# A minibinder against a DUF4265 domain-containing protein

The starting design, a 71-residue minibinder, sat on its target, a DUF4265 domain-containing protein, mainly through a short strand and its third helix.

Target sequence: MDTSTAQFHKIIFKLTVDADGYPPVEYESMWGIQRGADVYQLDNTPYYLYGVSKGDWVLTRAEAHERIATGVVRQSGHSTLRVFAERESERSEIVQYLRSLGARCTVTRGLSLFTVDIAPEVSFCAIDQYLASISDDQHVAYEDACLQHEAIEPARLSECSSLASLECVTWRDH

Starting design: VTLDAILSARTTAERLRLYAEAWRALRAAGGPPIIRRIDNGPFTDADLAENEALRRFLELVHAERYFERRR

Backbone model:
């Protein structure tokens, strides 16, 4: 069977806007491939959502003609970082280097913030060390959005997971 | 609150206050979906090119988020 005929469904995530008004968006959608009656595997990388990475399986509920995510049922092993790089030429160089390390970057022209998808077979340490080496308090910074790689410090995992709006749930009855 | 006022603010606290005010005003007026929802990422390159004030608003919000945490 040809996998190019896979159906993609829009999966809606309610974002948690903090006291400072971040993120400036209430909802984010992602593409999902159906894996069960109410279970979808995410096929892209979130821009604002925390606690979810590409390839994760999420439990959903149908609401009228939309599908709303309610929990994470299986982590893919992908990690998600976000990078703010103010200067366009520097941002292009950062993206190219991250890609040379094996990451996938999703960039929007005209915005300094971009996403970094790190598949489980890609070295998180190499990417993390690079980003740390170029970060400063004026032009480049990065943030943990979802950490699923091994050998990450427990305190860092705990702090990252505290930002997640969805809980891990058990899927065995669907 | 105007987008010029937001872009002219000199302190983080004032910018955040002006962002929140502008965001509430956009929602009340039925403004663009990026205040309410983005689909599979931020606005398209074309959307942002056609709305420079929105692009600058997002850039300021993103910059405040990423550098405020260094304190």
């Amino acid at each position: 069977m040809d996998t190019s005929t896979a159906q993609f469904h829009k999966i809606i995530f309610k974002l948690t806007v903090d006291a400072d008004g971040y993120p400036p968006v209430e909802y984010e959608s992602m593409w999902g491939i159906q894996r069960g009656a109410d279970v979808y595997q995410l096929d892209n990388t979130p821009y604002y959502l925390y606690g979810v990475s590409k390839g994760d399986w999420v439990l959903t509920r149908a609401e009228a003609h939309e599908r709303i995510a309610t929990g994470v049922v299986r982590q893919s092993g992908h990690s998600t970082l976000r990078v703010f790089a103010e200067r366009e030429s520097e941002r292009s160089e950062i993206v190219q280097y991250l890609r040379s390390l094996g990451a996938r970057c999703t960039v929007t022209r005209g915005l300094s913030l971009f996403t970094v998808d790190i598949a489980p077979e890609v070295s998180f340490c190499a990417i993390d060390q690079y980003l740390a080496s170029i970060s400063d308090d004026q032009h480049v910074a990065y943030e943990d959005a979802c950490l699923q790689h091994e050998a990450i410090e427990p305190a860092r995992l705990s702090e990252c997971s505290s930002l997640a709006s969805l809980e891990c749930v058990t899927w065995r009855d669907h | 609150v105007t987008l010029d006022a937001i872009l002219s603010a000199r302190t983080t606290a004032e910018r955040l206050r002006l962002y929140a005010e502008a965001w509430r005003a956009l929602r009340a007026a039925g403004g663009p979906p990026i205040i309410r929802r983005i689909d599979n990422g931020p606005f398209t390159d074309a959307d942002l090119a056609e709305n420079e004030a929105l692009r600058r608003f997002l850039e300021l919000v993103h910059a405040e988020r990423y550098f405020e945490r260094r304190r």

The binder's strand and flanking loops, Ile35 to Asn40, paired backbone to backbone with target Glu26, Tyr27 and Ser29. Helix 3 ran along the target loop around Leu111 and ended with Tyr66 and the loop residue Phe67 against target Phe84.

All structures, and all verdicts on whether binding rose, fell or held, were computed rather than measured. Each round mutated the parent, the best design so far. Residues below belong to the binder unless marked as the target's.

## Round 1

As I read it, mutating isoleucine 35 to histidine, isoleucine 38 to lysine, asparagine 40 to lysine and arginine 55 to tyrosine was a large loss for predicted binding. No reliable pose emerged. Ile38 had rested against target Val25 and Tyr48, a hydrophobic setting that probably suits lysine poorly, though no mutation was isolated.

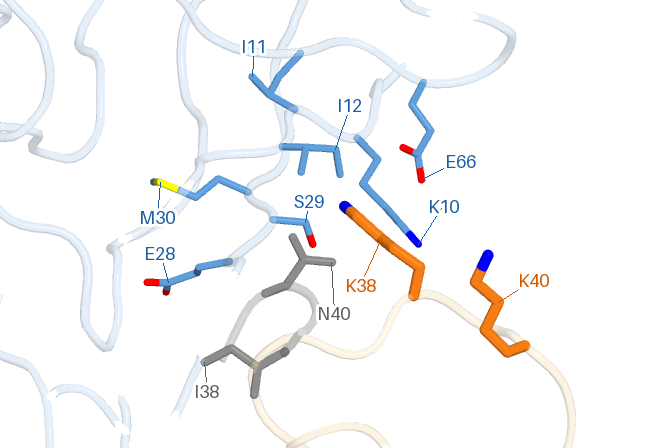
Isoleucine 38 and asparagine 40 to lysine, overlaid on the parent's pose near target Glu28 and Ser29, with old side chains gray, new ones orange and target residues blue. Dashes in these pictures mark polar contacts in a single prediction; the text counts only contacts that most of the models share.

## Round 2

Tyrosine 66 to glutamate with phenylalanine 67 to arginine, versus the parent: predicted to be much weaker. The variant could not be placed with confidence. Both rings had covered target Phe84 and Ala141, a nonpolar patch that charged side chains were unlikely to suit.

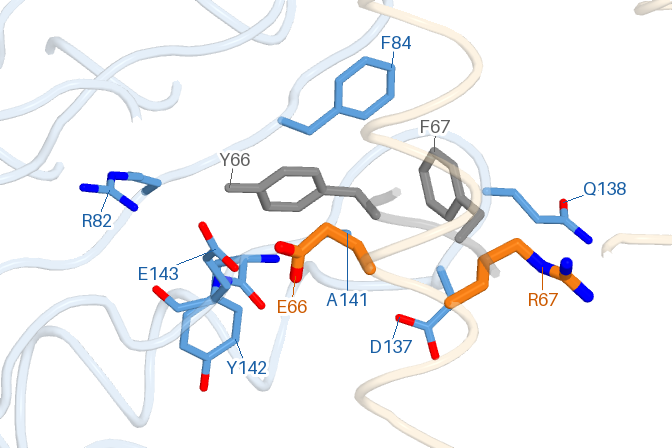
Tyrosine 66 to glutamate and phenylalanine 67 to arginine, beside target Phe84, Ala141 and Glu143.

## Round 3

The binder was modified through asparagine 40 to threonine, histidine 62 to asparagine, arginine 65 to tyrosine and phenylalanine 67 to lysine, and its predicted affinity fell sharply. Its position became uncertain. The mutations removed Arg65, which had formed salt bridges with target Asp18 and Glu143, along with the His62 and Phe67 rings on target Phe84. Any of these losses may have contributed.

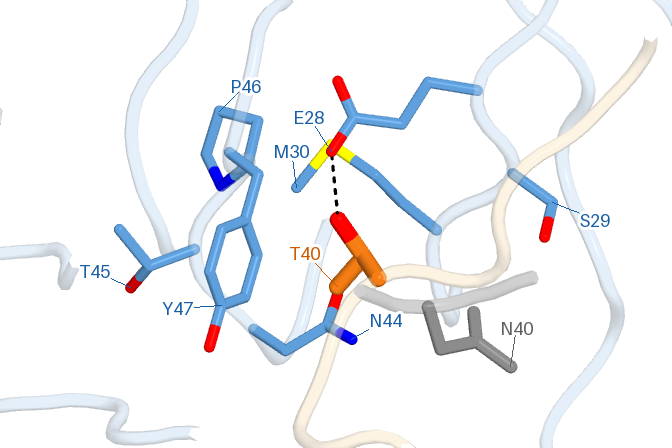
Asparagine 40 to threonine, near target Glu28, Ser29 and Met30.

## Round 4

Once the binder acquired isoleucine 35 to lysine, arginine 36 to histidine, glycine 41 to valine and arginine 55 to tyrosine, the complex was expected to be less stable. Positions 35 and 36 kept their backbone pairing, and Val41 reached target Trp31. However, Tyr55 lost arginine's hold on target Gly110, and Leu48 left target Leu111, suggesting a looser fit along that loop.

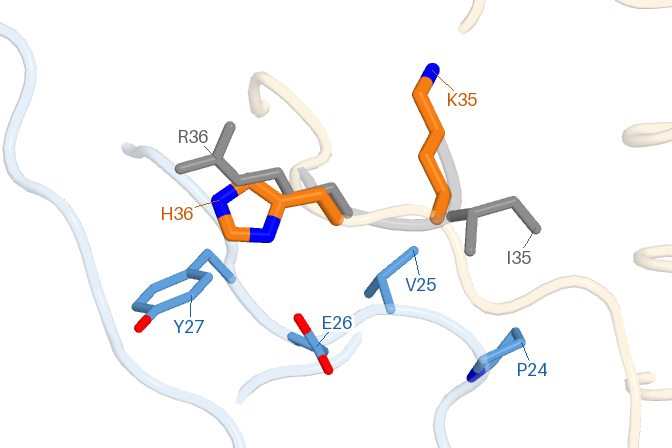
Arginine 36 to histidine and isoleucine 35 to lysine, along target Pro24 to Tyr27.

## Round 5

The variant with aspartate 39 to leucine, glutamate 59 to methionine, histidine 62 to arginine and alanine 63 to lysine was computed to be strongly affinity-lowering. It gave no trustworthy pose. Leucine could not replace Asp39's salt bridge with target Lys10, and long cations at 62 and 63 may have crowded target Phe84.

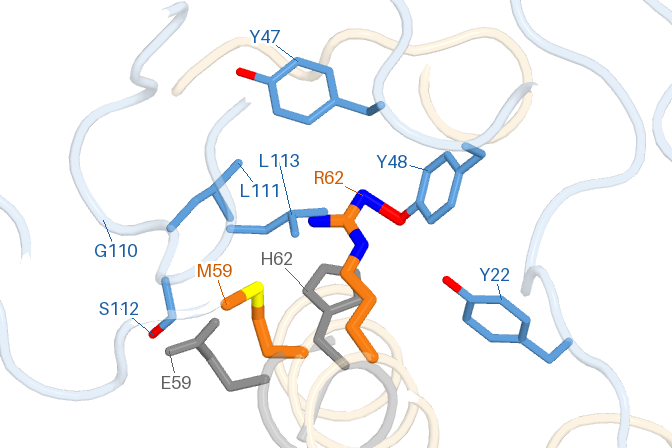
Histidine 62 to arginine and glutamate 59 to methionine, near target Tyr48, Leu111 and Ser112.

## Round 6

For isoleucine 34 to leucine, arginine 37 to alanine, proline 42 to glutamine and glutamate 59 to glycine, the computed call was worse. The new contacts were uncertain. Alanine and glycine could not reproduce Arg37's salt bridge with target Glu66 or Glu59's hydrogen bonds with target Ser112, and glycine also tends to destabilize helices.

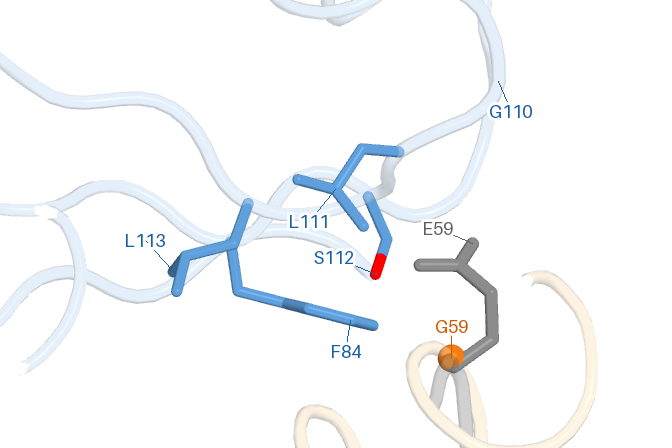
Glutamate 59 to glycine, beside target Leu111 and Ser112.

## Round 7

As I see it, mutating isoleucine 35 to tyrosine, arginine 37 to glutamate, aspartate 39 to phenylalanine and phenylalanine 67 to valine was a loss for predicted binding. The binder shifted, losing its salt bridges with target Lys10 and Glu66 and its backbone pairing with target Tyr27. The smaller Val67 still met target Phe84 but no longer reached target His139 to Ala141, so both ends of the interface probably suffered.

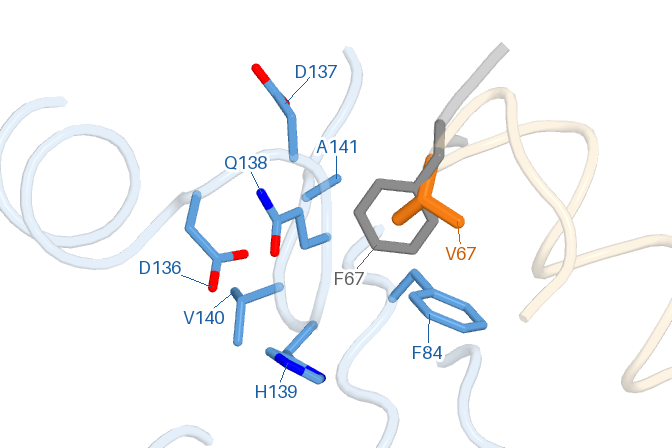
Phenylalanine 67 to valine, near target Phe84 and Asp137 to Ala141.

## Round 8

Tyrosine 66 to histidine with glutamate 68 to aspartate, against the parent: weaker in the prediction. His66 stayed on target Phe84 and Leu113 but lost target Arg82, Ala141 and Tyr142, as well as the hydrogen bond to target Glu143. Position 68 made no lasting contact in either form, so the smaller, more polar ring was the likelier cause.

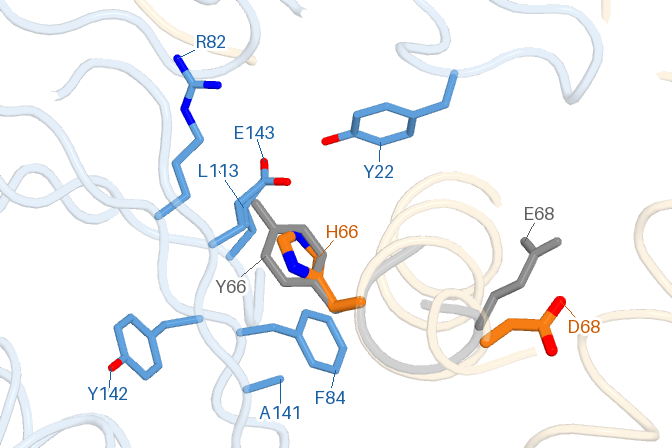
Tyrosine 66 to histidine and glutamate 68 to aspartate, with target Phe84, Leu113 and Glu143.

## Round 9

The binder was altered by tyrosine 19 to phenylalanine, leucine 26 to glutamine, glutamate 59 to asparagine and arginine 69 to glutamate, and its predicted affinity rose greatly. All four mutations passed into the new parent.

Asn59 kept the hydrogen bonds with target Ser112 and also bonded to the backbone of target Gly110, plausibly because an amide can donate hydrogen bonds where a carboxylate cannot. The pose shifted, and Trp23 and Arg27 of helix 2 bonded to the backbone of target Gly21 and Asp20, respectively. Gln26 only grazed the target, Phe19 made no steady contact, and Glu69 gave up a salt bridge with target Glu143. No single mutation could be credited.

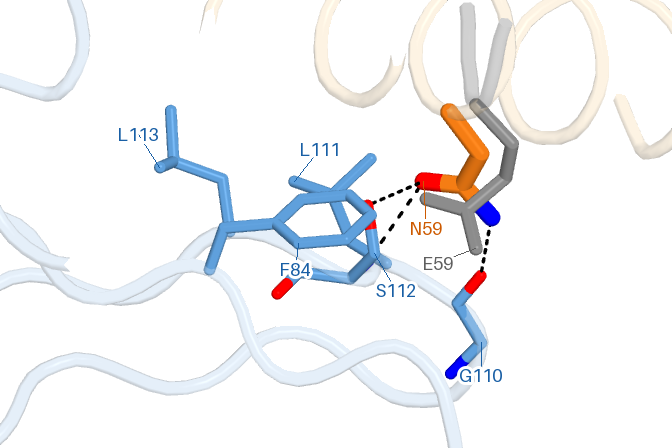
Glutamate 59 to asparagine, beside target Gly110, Leu111 and Ser112.

## Round 10

With leucine 58 to methionine and valine 61 to tyrosine, the complex was expected to be far less stable. No dependable pose was found. In helix 3, Leu58 had touched target Leu111, while Val61 had nestled against target Tyr22 and Pro24, where there may have been too little room for tyrosine.

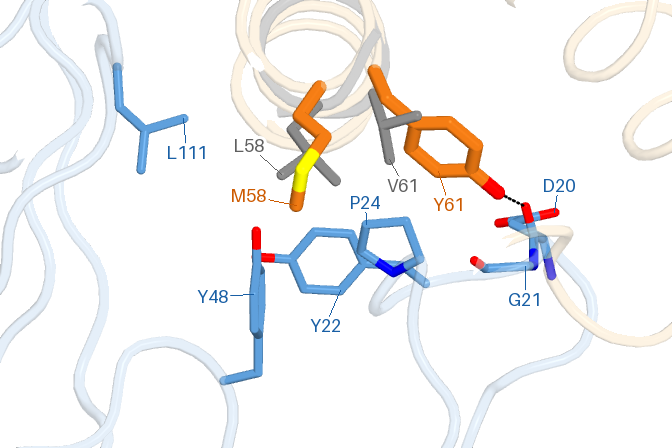
Valine 61 to tyrosine and leucine 58 to methionine, near target Tyr22, Pro24 and Leu111.

## Round 11

The variant carrying isoleucine 35 to histidine, asparagine 40 to aspartate, leucine 58 to glutamate and arginine 65 to glutamate was predicted to be severely affinity-lowering. Its placement was unresolved. In the parent's pose, Glu65 would face target Asp18 and Glu143, Asp40 would adjoin target Glu28, and Glu58 would lie on target Leu111. Repulsion and buried charge were therefore plausible causes.

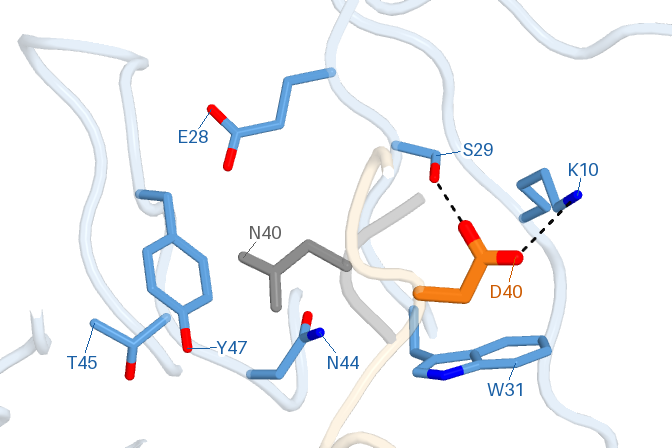
Asparagine 40 to aspartate, among target Glu28, Asn44, Thr45 and Tyr47.

## Round 12

Glutamine 26 to alanine, phenylalanine 57 to methionine, leucine 58 to phenylalanine and asparagine 59 to glycine drew a computed call of far worse. The binder had no well-defined position. Glycine lacked the amide that had bonded to target Gly110 and Ser112, and reshaping 57 and 58 may have disturbed the fit against target Pro24 and Leu111.

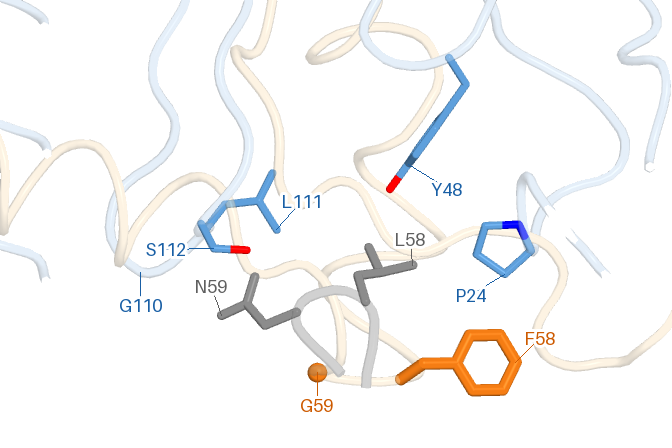
Asparagine 59 to glycine and leucine 58 to phenylalanine, overlaid on the parent's pose beside target Gly110 to Ser112.

## Round 13

To my eye, mutating tryptophan 23 to serine and histidine 62 to leucine was a heavy loss for modelled binding. Leu62 still lay against target Phe84 and Leu113 but could not form histidine's hydrogen bonds with target Tyr48 and Ser112. Helix 2 also let go, as position 23 lost target Gly21 and Arg27 lost target Asp20. Either mutation, or both, could have been responsible.

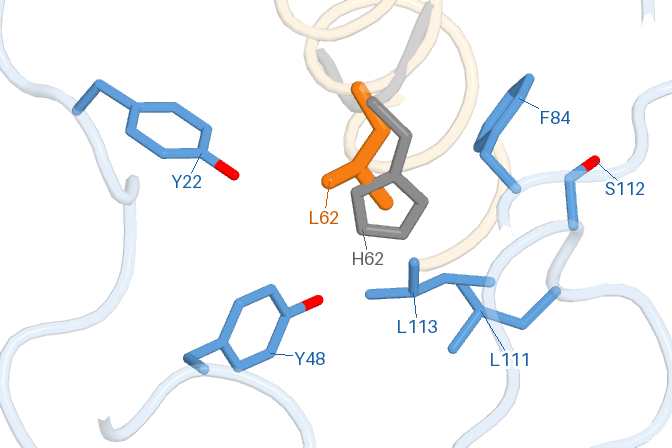
Histidine 62 to leucine, among target Tyr48, Phe84, Ser112 and Leu113.

## Round 14

Arginine 37 to glutamine, leucine 48 to valine, arginine 55 to methionine and glutamate 69 to valine, versus the parent: predicted to be about equivalent. The parent was retained. Gln37 stayed on target Tyr27, losing the salt bridge with target Glu66 but also the like-charge approach to target Lys10. Met55 settled on target Leu111 and Asp45 paired with target Arg109, so gains and losses may have cancelled.

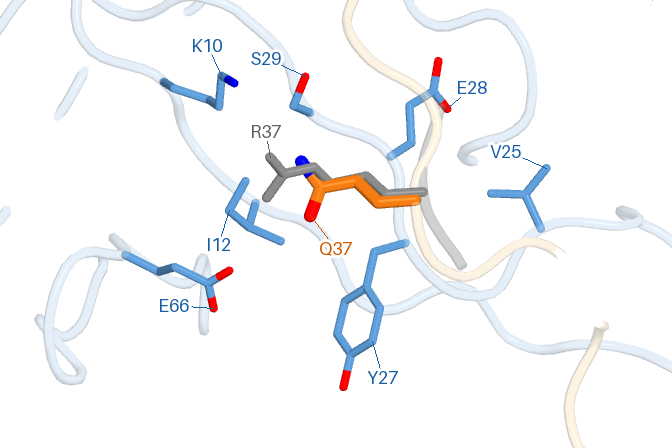
Arginine 37 to glutamine, near target Lys10, Tyr27 and Glu66.

## Round 15

The binder was changed through arginine 36 to phenylalanine, asparagine 59 to leucine, histidine 62 to leucine and phenylalanine 67 to glutamine, and its predicted affinity dropped steeply. No convincing pose remained. The leucines could not supply side-chain hydrogen bonds to target Ser112, and glutamine was probably a poor substitute for a ring on target Phe84.

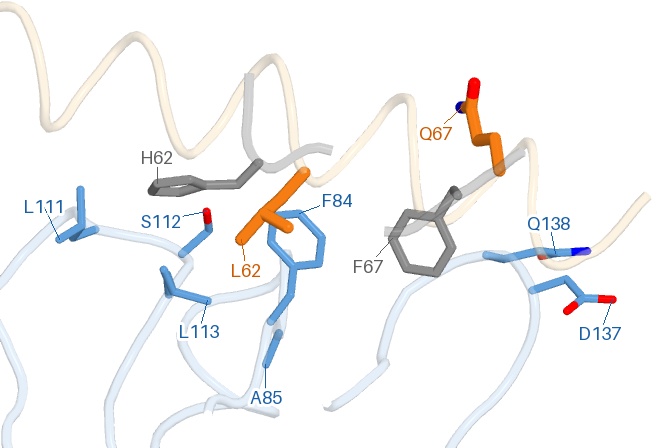
Histidine 62 to leucine and phenylalanine 67 to glutamine, overlaid on the parent's pose near target Phe84, Ser112 and Asp137.

## Round 16

Given aspartate 47 to glutamate and tyrosine 66 to phenylalanine, the complex was expected to be more stable. Both mutations were kept. Phe66 stayed on target Phe84 and met target Tyr22, while losing the hydrogen bond to target Glu143 and contact with target Leu113, Ala141 and Tyr142. Alongside rounds 2 and 8, this suggested that a hydrophobic ring mattered more than the hydroxyl. Still, the contacts did not fully explain the gain, and Glu47, despite making no steady contact, could not be ruled out.

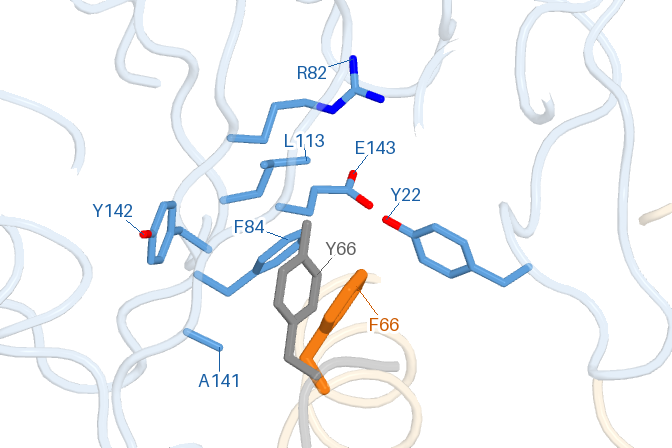
Tyrosine 66 to phenylalanine, near target Tyr22, Phe84 and Glu143.

## What the target wants from a binder

The round 16 design was the best overall, predicted to bind far better than the start. It combined the four mutations of round 9 with the two of round 16.

Final design: VTLDAILSARTTAERLRLFAEAWRAQRAAGGPPIIRRIDNGPFTDAELAENEALRRFLNLVHAERFFEERR

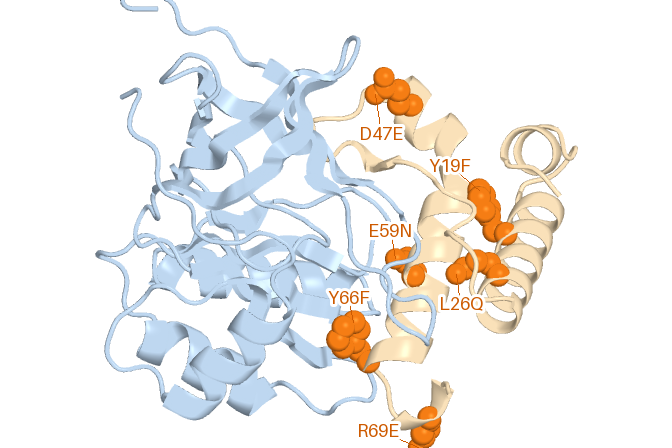
The whole final complex, with the target pale blue, the binder pale orange and side chains that differ from the start as orange spheres.

The predictions favor a binder that pairs its backbone with target Glu26 to Ser29, with a hydrophobic residue at 38 and a neutral amide at 40. Along helix 3, they favor aliphatic side chains at 58 and 61, hydrogen-bonding asparagine at 59 and histidine at 62, and a positive charge at 65 facing target Asp18. Hydrophobic rings at 66 and 67 cover target Phe84, while Trp23 and Arg27 engage target Gly21 and Asp20.

Positions 37, 48, 55 and 69 tolerated some change. The predictions disfavor charges on the nonpolar patches, acids at 40 or 65, bulk at 61, and loss of hydrogen bonding at 59 or 62. Because every round combined mutations, each of these preferences remains an inference.